# Replacements in a minibinder against a Pelistega barstar domain

The target was a barstar (barnase inhibitor) domain-containing protein from Pelistega.

Target sequence: MAKKLTPKQEIEQGGELPKAWLNKQDELLNQLDEMGLAIFTIDCSKARNLSALLRAFAKGVDYPVFFGKDLDAFYDCLVETVAEQKAGCVLWVQELHSADPSLKADVAEIFLILNEVVKNAQEHKKIFAFVVEHAGKLSAPEPGVEPQKYAEAAE

Starting binder: SLREQGFTREERIAIYRRKRAIYVKLISKQLDIIRAAGGEATEEQIDYLIELLEQFRDFLERVRADQ

A model of the two together, with the target as the first chain:
Amino acid sequence: MAKKLTPKQEIEQGGELPKAWLNKQDELLNQLDEMGLAIFTIDCSKARNLSALLRAFAKGVDYPVFFGKDLDAFYDCLVETVAEQKAGCVLWVQELHSADPSLKADVAEIFLILNEVVKNAQEHKKIFAFVVEHAGKLSAPEPGVEPQKYAEAAE
Amino acid sequence: SLREQGFTREERIAIYRRKRAIYVKLISKQLDIIRAAGGEATEEQIDYLIELLEQFRDFLERVRADQ
């Protein structure tokens, strides 16, 4: 019989949180407050290249903005952000264009780094988790035709 | 805030020192880039320096307020 995790256990485990939390923002905020965890909103809606994605994260966590595609600086940004929180933090990632063909490799690299930050947080007895709202639609193929959702992003 | 989270004064000082060092490093690196451009620095390079300086000022004001 599979064991279901409580809301607290889901967050303590760290890493990517179930998408159901996107529909329960008030409940998430209350749970994080009870756990002493910070939450940061990361607005990726206008981020269409790696440099813009990295800056969106840095800005969202109030980290000094860094220029370019420096993945080591990105890792350090998030590790320091967690270190500045007594218990840890959760990232609420908005409108990530995760299935945009031009960003596919870059998004995968970002998730690899996020998971390395989870491991680092665990080593320092802190929680690092994130919930991701994937951007919903490709460009419409014809005027008047509803654009298709990113199929992989829906999962 | 760091105080509301329960960080001790020594822990807050250590955090502020690390963050200050990050700002100084990034600003110094950007100044080197602008210097190497020899009067040909792009608007983007100047805008980035301006953004760093604004963030650093805001950070220093927060540190001072935590005195």

Every structure and binding outcome here came from computation, not experiment.

## L to D at position 2, E to I at 51, R to T at 62

The binder's L2 lay against target E84 and its E51 against target V65, while R62 formed a salt bridge with target D62. Given these replacements, the model expected greatly diminished binding. No reliable pose emerged; an aspartate beside acidic E84 and the lost charge pair were both plausible costs. The starting binder remained the current lead, the basis for each new design until bettered.

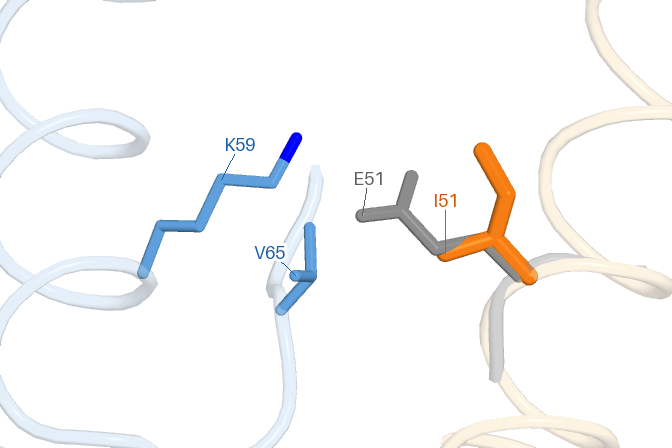
E to I at position 51, overlaid on the earlier pose, with the old side chain gray, the new orange, and target K59 and V65 blue. These views use one predicted model apiece and draw its polar contacts as dashes; the text goes by what most predictions agree on, which may be fewer bonds.

## F to R at position 7, Y to H at 23

From the binder's opening loop, F7 covered target E84, Q85 and K86, while Y23 in helix 1 touched target P64. With both replacements in place, predicted binding fell steeply. The binder could not be placed confidently, perhaps because both packing residues had become more polar.

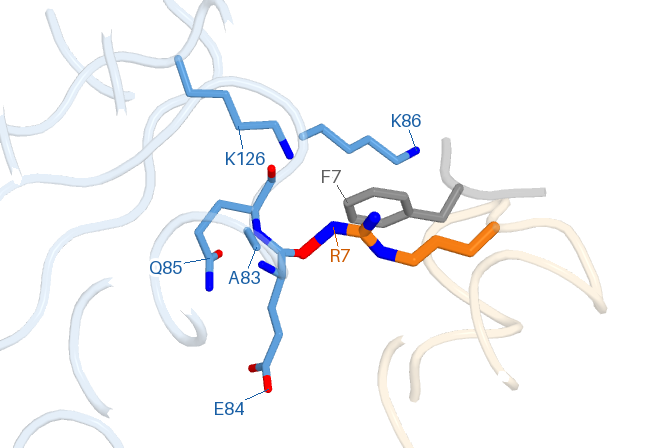
F to R at position 7, beside target E84, Q85 and K86.

## E to H at position 11, I to L at 22

In helix 1, E11 paired with target K86, and I22 rested on target Y63 and P64. The modelled interface was far worse than the current lead's. Without a trustworthy pose, the lost charge could not be separated from the altered branching.

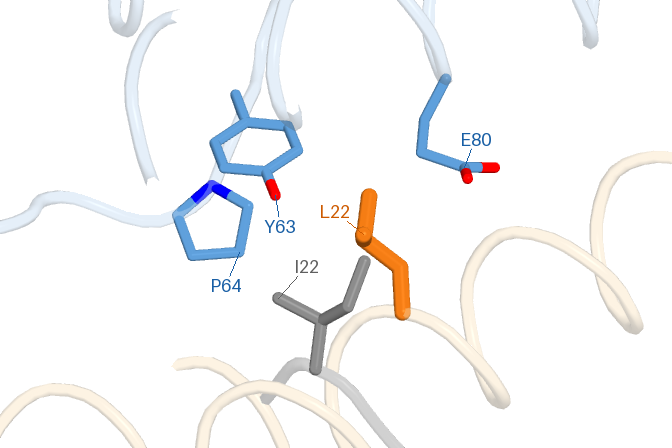
I to L at position 22, near target Y63, P64 and E80.

## K to L at position 19, L to M at 26, R to M at 62

K19 bonded to the target's D62 backbone and E84 carboxylate, L26 touched target P64, and R62 paired with target D62. With these replacements, the computed complex weakened sharply. Its geometry was uncertain, but removing two positive charges from an acidic neighborhood probably hurt.

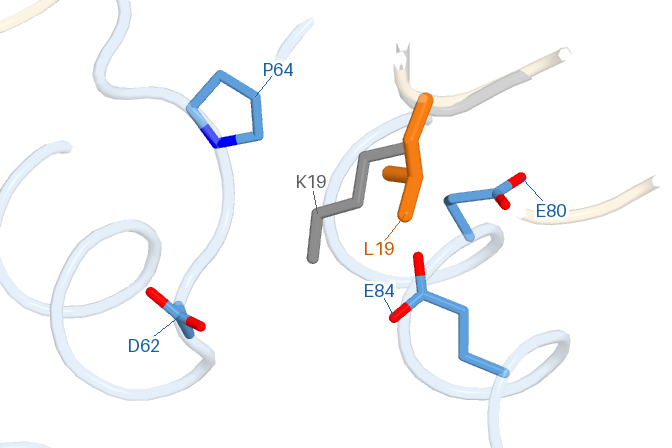
K to L at position 19, overlaid on the earlier pose near target D62 and E84.

## F to G at position 7, E to D at 11, I to K at 15

The binder's F7, E11 and I15 all met the target's E84 to K86 stretch. The model expected much poorer binding and offered no dependable pose. Deleting the ring and putting a charge at position 15 may have stripped away useful nonpolar packing.

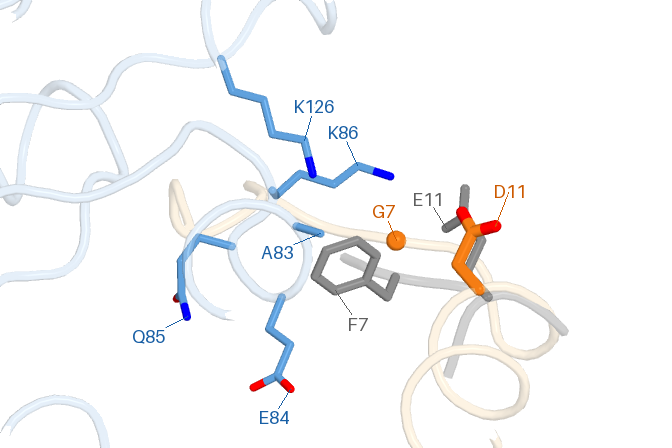
F to G at position 7 and E to D at 11, overlaid on the earlier pose near target E84 to K86.

## G to R at position 6, L to Q at 26, E to M at 44

G6 grazed target K86, L26 met target P64, and E44 in helix 2 leaned on target F67. With these replacements in place, predicted binding stayed about level, and the current lead was kept.

Q26 and M44 retained the old partners, and R6 made a backbone hydrogen bond to target K86. Helix 2 gained contacts, including a salt bridge from E51 to target R55, but Q5 and F7 let go of target E84. Gains and losses may have cancelled.

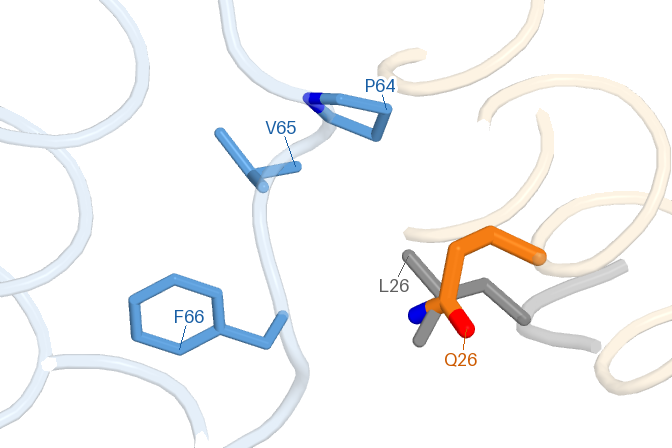
L to Q at position 26, beside target P64, V65 and F66.

## E to T at position 11, Q to N at 55, R to Y at 62

E11 and R62 formed salt bridges with target K86 and D62, respectively, and Q55 hydrogen-bonded to the target's V65 backbone. The interface was predicted to be worse than the current lead's. No pose was convincing; neither charge pair could survive, and asparagine may have been too short to reach the backbone.

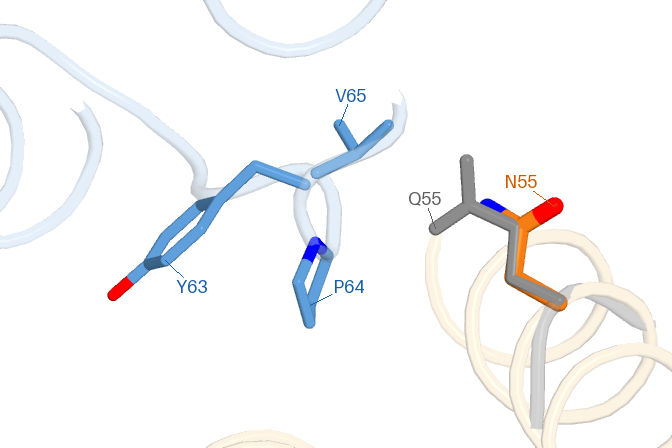
Q to N at position 55, overlaid on the earlier pose near target Y63 to V65.

## F to H at position 7, E to Y at 51

F7 spanned target E84 to K86, and E51 touched target V65. Owing to this pair of replacements, the modelled complex weakened. Y51 added a hydrogen bond to the V65 backbone, but H7 reached only target K86, and Q5 lost its bond to target E84. The looser loop apparently outweighed the gain.

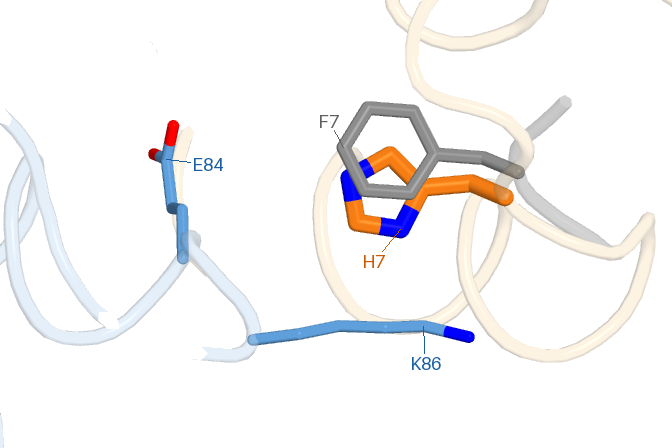
F to H at position 7 near target E84 and K86, with the old binder overlaid on the new pose.

## G to L at position 6, E to L at 11, E to F at 44

G6 brushed target K86, E11 paired with that lysine, and E44 touched target F67. Given three hydrophobic replacements, the model expected greatly reduced binding. It found no credible pose, so contacts could not explain the loss.

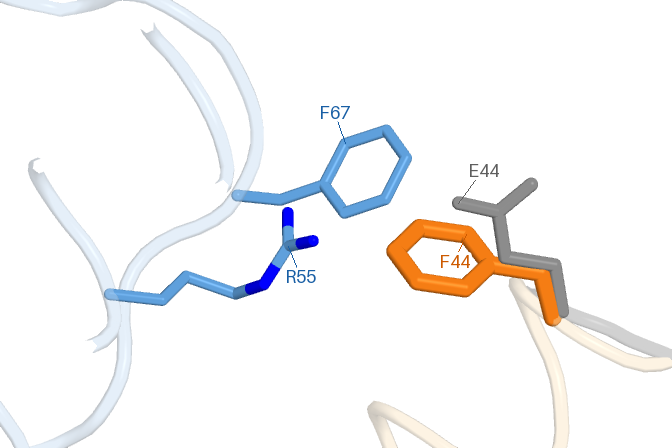
E to F at position 44, overlaid on the earlier pose near target R55 and F67.

## F to Y at position 7, K to R at 19

F7 lay across target E84 to K86, while K19 linked the target's D62 backbone and E84. With these conservative replacements in place, predicted binding fell. Although ring and charge were both preserved, the placement became uncertain and the cause stayed unclear.

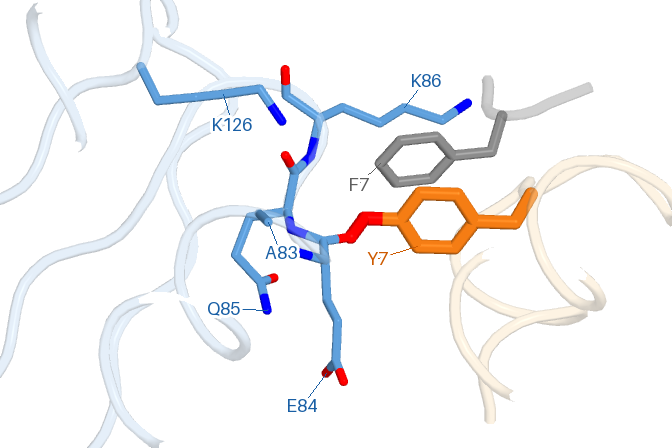
F to Y at position 7, beside target E84, Q85 and K86.

## F to E at position 7, K to R at 19

Here F7 became acidic while K19 again became arginine; both had contacted target E84. The computed interface was worse than the current lead's, with no secure pose. Glutamate might have been repelled by E84, though the arginine could not be ruled out.

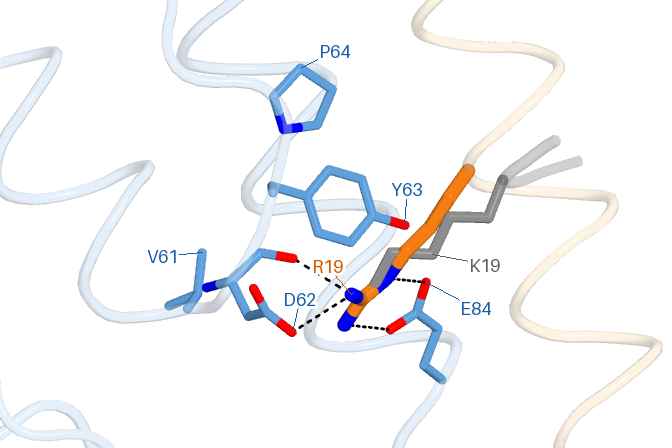
K to R at position 19, among target D62, Y63, P64 and E84.

## F to N at position 7, E to I at 44, Q to N at 55

F7 covered target E84 to K86, E44 met target F67, and Q55 held the target's V65 backbone. With these replacements, the predicted complex weakened severely. No pose could be trusted; losing the ring and shortening the amide may have loosened two separate patches. The starting binder was still the current lead.

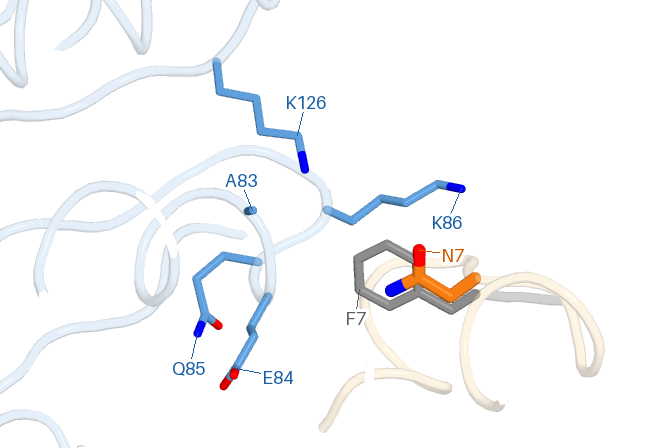
F to N at position 7, overlaid on the earlier pose near target E84 to K86.

## K to R at position 19, L to Y at 26

K19 bridged the target's D62 backbone and E84, and L26, two helical turns along, touched only target P64. Given these replacements, the model expected improved binding, and this design became the current lead.

R19 kept the E84 salt bridge and both packed against and hydrogen-bonded to target Y63. Y26 reached target F66, D70, D72, A73 and D76, hydrogen-bonding to D76 and the D72 and A73 backbones. Meanwhile I22 left target Y63 and E44 left target F67. A large ring with a polar tip plausibly suited this partly acidic surface, but neither replacement was tested alone.

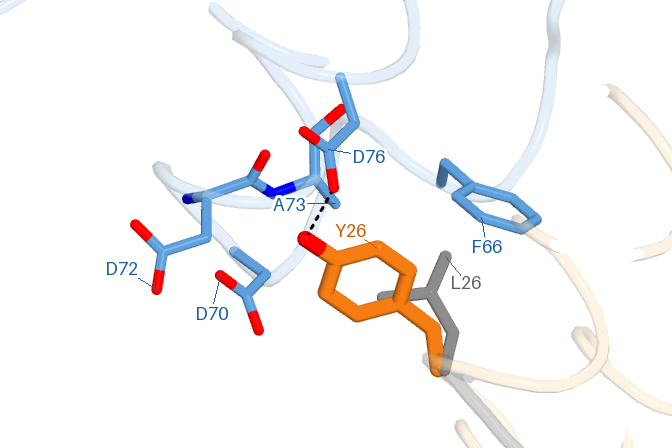
L to Y at position 26 near target F66, D72, A73 and D76, with the old binder overlaid on the new pose.

## E to K at position 11, I to H at 22, K to L at 29

In the new lead, E11 paired with target K86, I22 lay on target D76 and E80, and K29 paired with target D70 and D72. With the replacements in place, predicted binding fell, and they were dropped.

The binder shifted. H22 hydrogen-bonded to target E80, but K11 only skimmed target E84, L29 had no stable partner, and Q5 lost its hydrogen bonds. Those polar losses probably exceeded the gains.

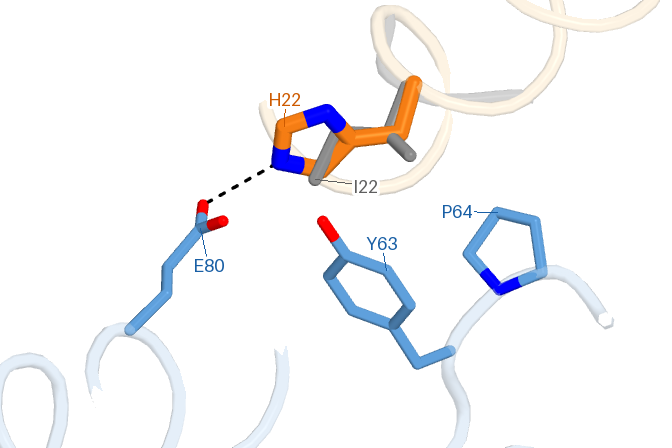
I to H at position 22 near target Y63, P64 and E80, with the old binder overlaid on the new pose.

## Q to T at position 5, G to Y at 6

Q5 hydrogen-bonded to target Q85 and the backbones of E84 and K86, while G6 scarcely met that lysine. The modelled interface was worse than the current lead's. Y6 gained packing and a backbone hydrogen bond with target K86, but T5 made no lasting contact, suggesting that glutamine's reach mattered.

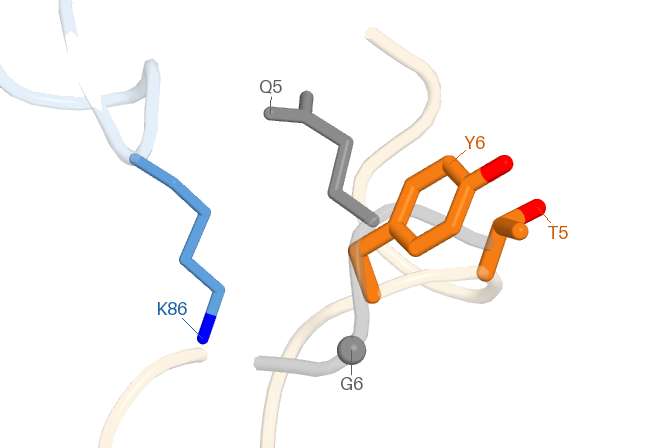
Q to T at position 5 and G to Y at 6 near target K86, with the old binder overlaid on the new pose.

## I to V at position 15, Q to L at 55

I15 rested on target E84, and Q55 now lay against target P64. Owing to these replacements, the computed complex weakened. V15 and L55 kept the same partners, so their contacts explained little, although Q5 lost its hydrogen bond to target Q85.

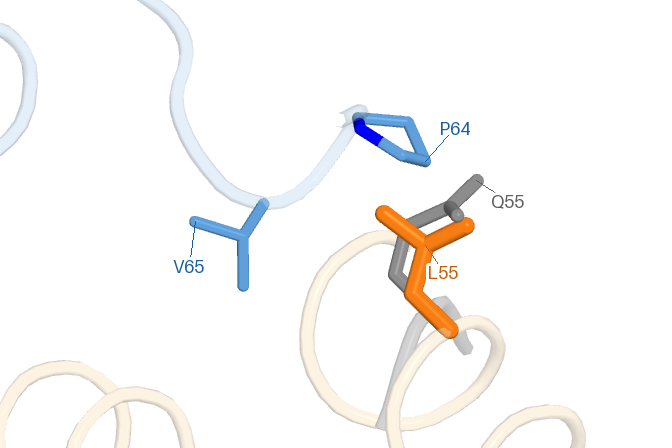
Q to L at position 55, beside target P64 and V65.

## F to E at position 7, R to I at 19

F7 covered target E84 to K86, and R19 engaged target Y63 and E84. The model expected greatly diminished binding, and the current lead stood. No reliable pose remained; adding an acid near E84 while removing its positive partner was probably unfavorable.

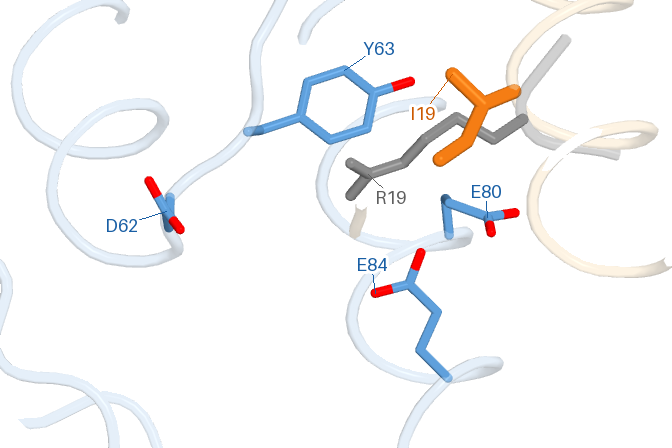
R to I at position 19, among target D62, Y63, E80 and E84.

## I to F at position 15, I to K at 33

I15 touched target E84, whereas I33, further along helix 1, had no consistent contact. With both replacements in place, predicted binding rose, making this design the current lead.

F15 spread over target A83 as well as E84, and K33 remained unengaged. The broader packing was the likelier cause, though the two were not separated. E11 lost its salt bridge to target K86, so that pair appeared dispensable here.

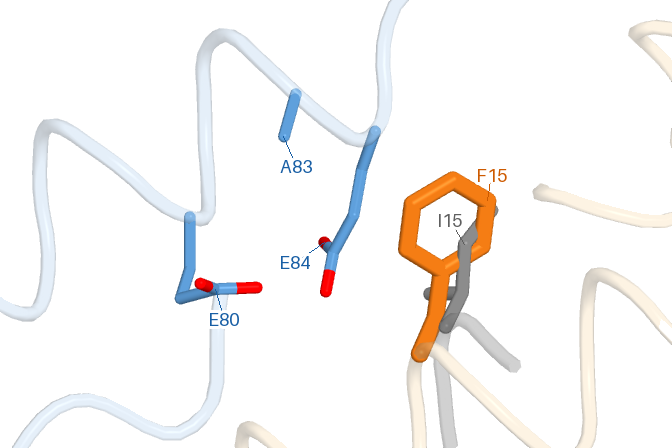
I to F at position 15, beside target E80, A83 and E84.

## K to E at position 29, Q to L at 30, Y to V at 48

K29 paired with target D70, Q30 had no regular partner, and Y48 in helix 2 lay along target F66, F67 and G68. The predicted interface was better than the current lead's, and all three replacements were kept.

E29 made no steady contact, L30 grazed target F67, and V48 packed against target R55 and F67. The binder shifted, bringing I22 onto target Y63 and P64 and Y26 onto P64, while I22 gave up target D76 and E80, and K25 lost its salt bridge to D76. The smaller valine and reversed charge may together have let the helices settle around the target's P64 loop.

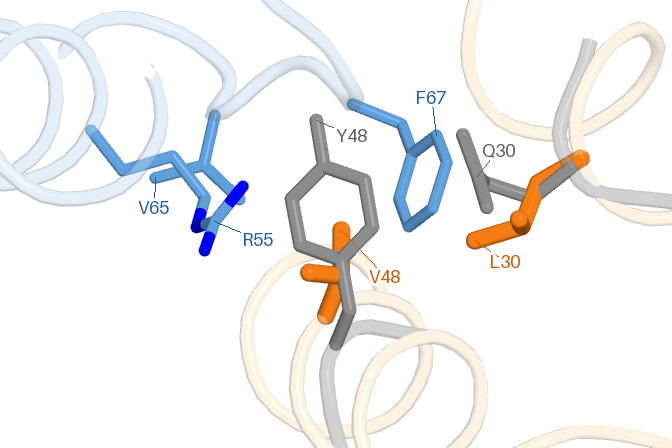
Y to V at position 48 and Q to L at 30 near target R55, V65 and F67, with the old binder overlaid on the new pose.

## The final design and what the target wanted

That last design was the overall best, with a confidently modelled interface and predicted binding far better than the start's. It carried the new residues F15, R19, Y26, E29, L30, K33 and V48.

Final binder: SLREQGFTREERIAFYRRRRAIYVKYISELLDKIRAAGGEATEEQIDVLIELLEQFRDFLERVRADQ

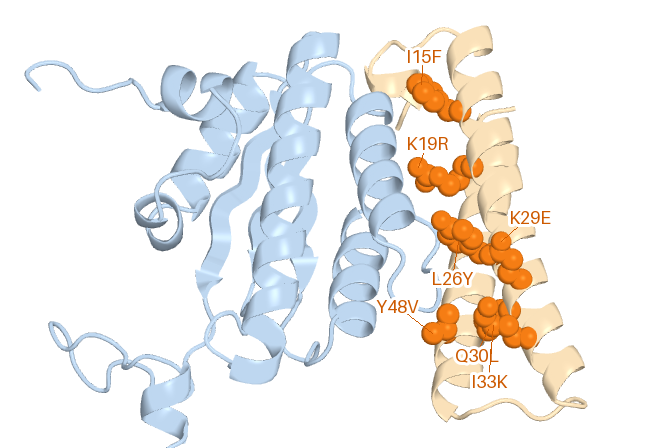
The final complex, with the target pale blue, the binder pale orange, and side chains that differ from the start as orange spheres.

Along the target's A83 to K86 stretch, the predictions favored nonpolar packing from binder L2, F7 and F15, with a glutamine at position 5 long enough to reach the backbone. Nearby they favored positive side chains at binder positions 18, 19 and 62, paired with target E80, E84 and D62, respectively.

Around the target's Y63 to F67 loop, the preferred model used hydrophobic and aromatic residues: binder I22, Y23, Y26, L52 and a compact V48. Binder Q55 hydrogen-bonded to that loop's backbone, while E44 and E51 paired with target R55 and K59.

The predictions disfavored designs that replaced F7, shortened Q5, changed I22 or Q55, or removed the positive charge at position 19 or 62. Designs altering E11 also fared poorly, although its salt bridge did not persist. Because replacements always came in groups, these preferences were firmer for combinations than for any single residue.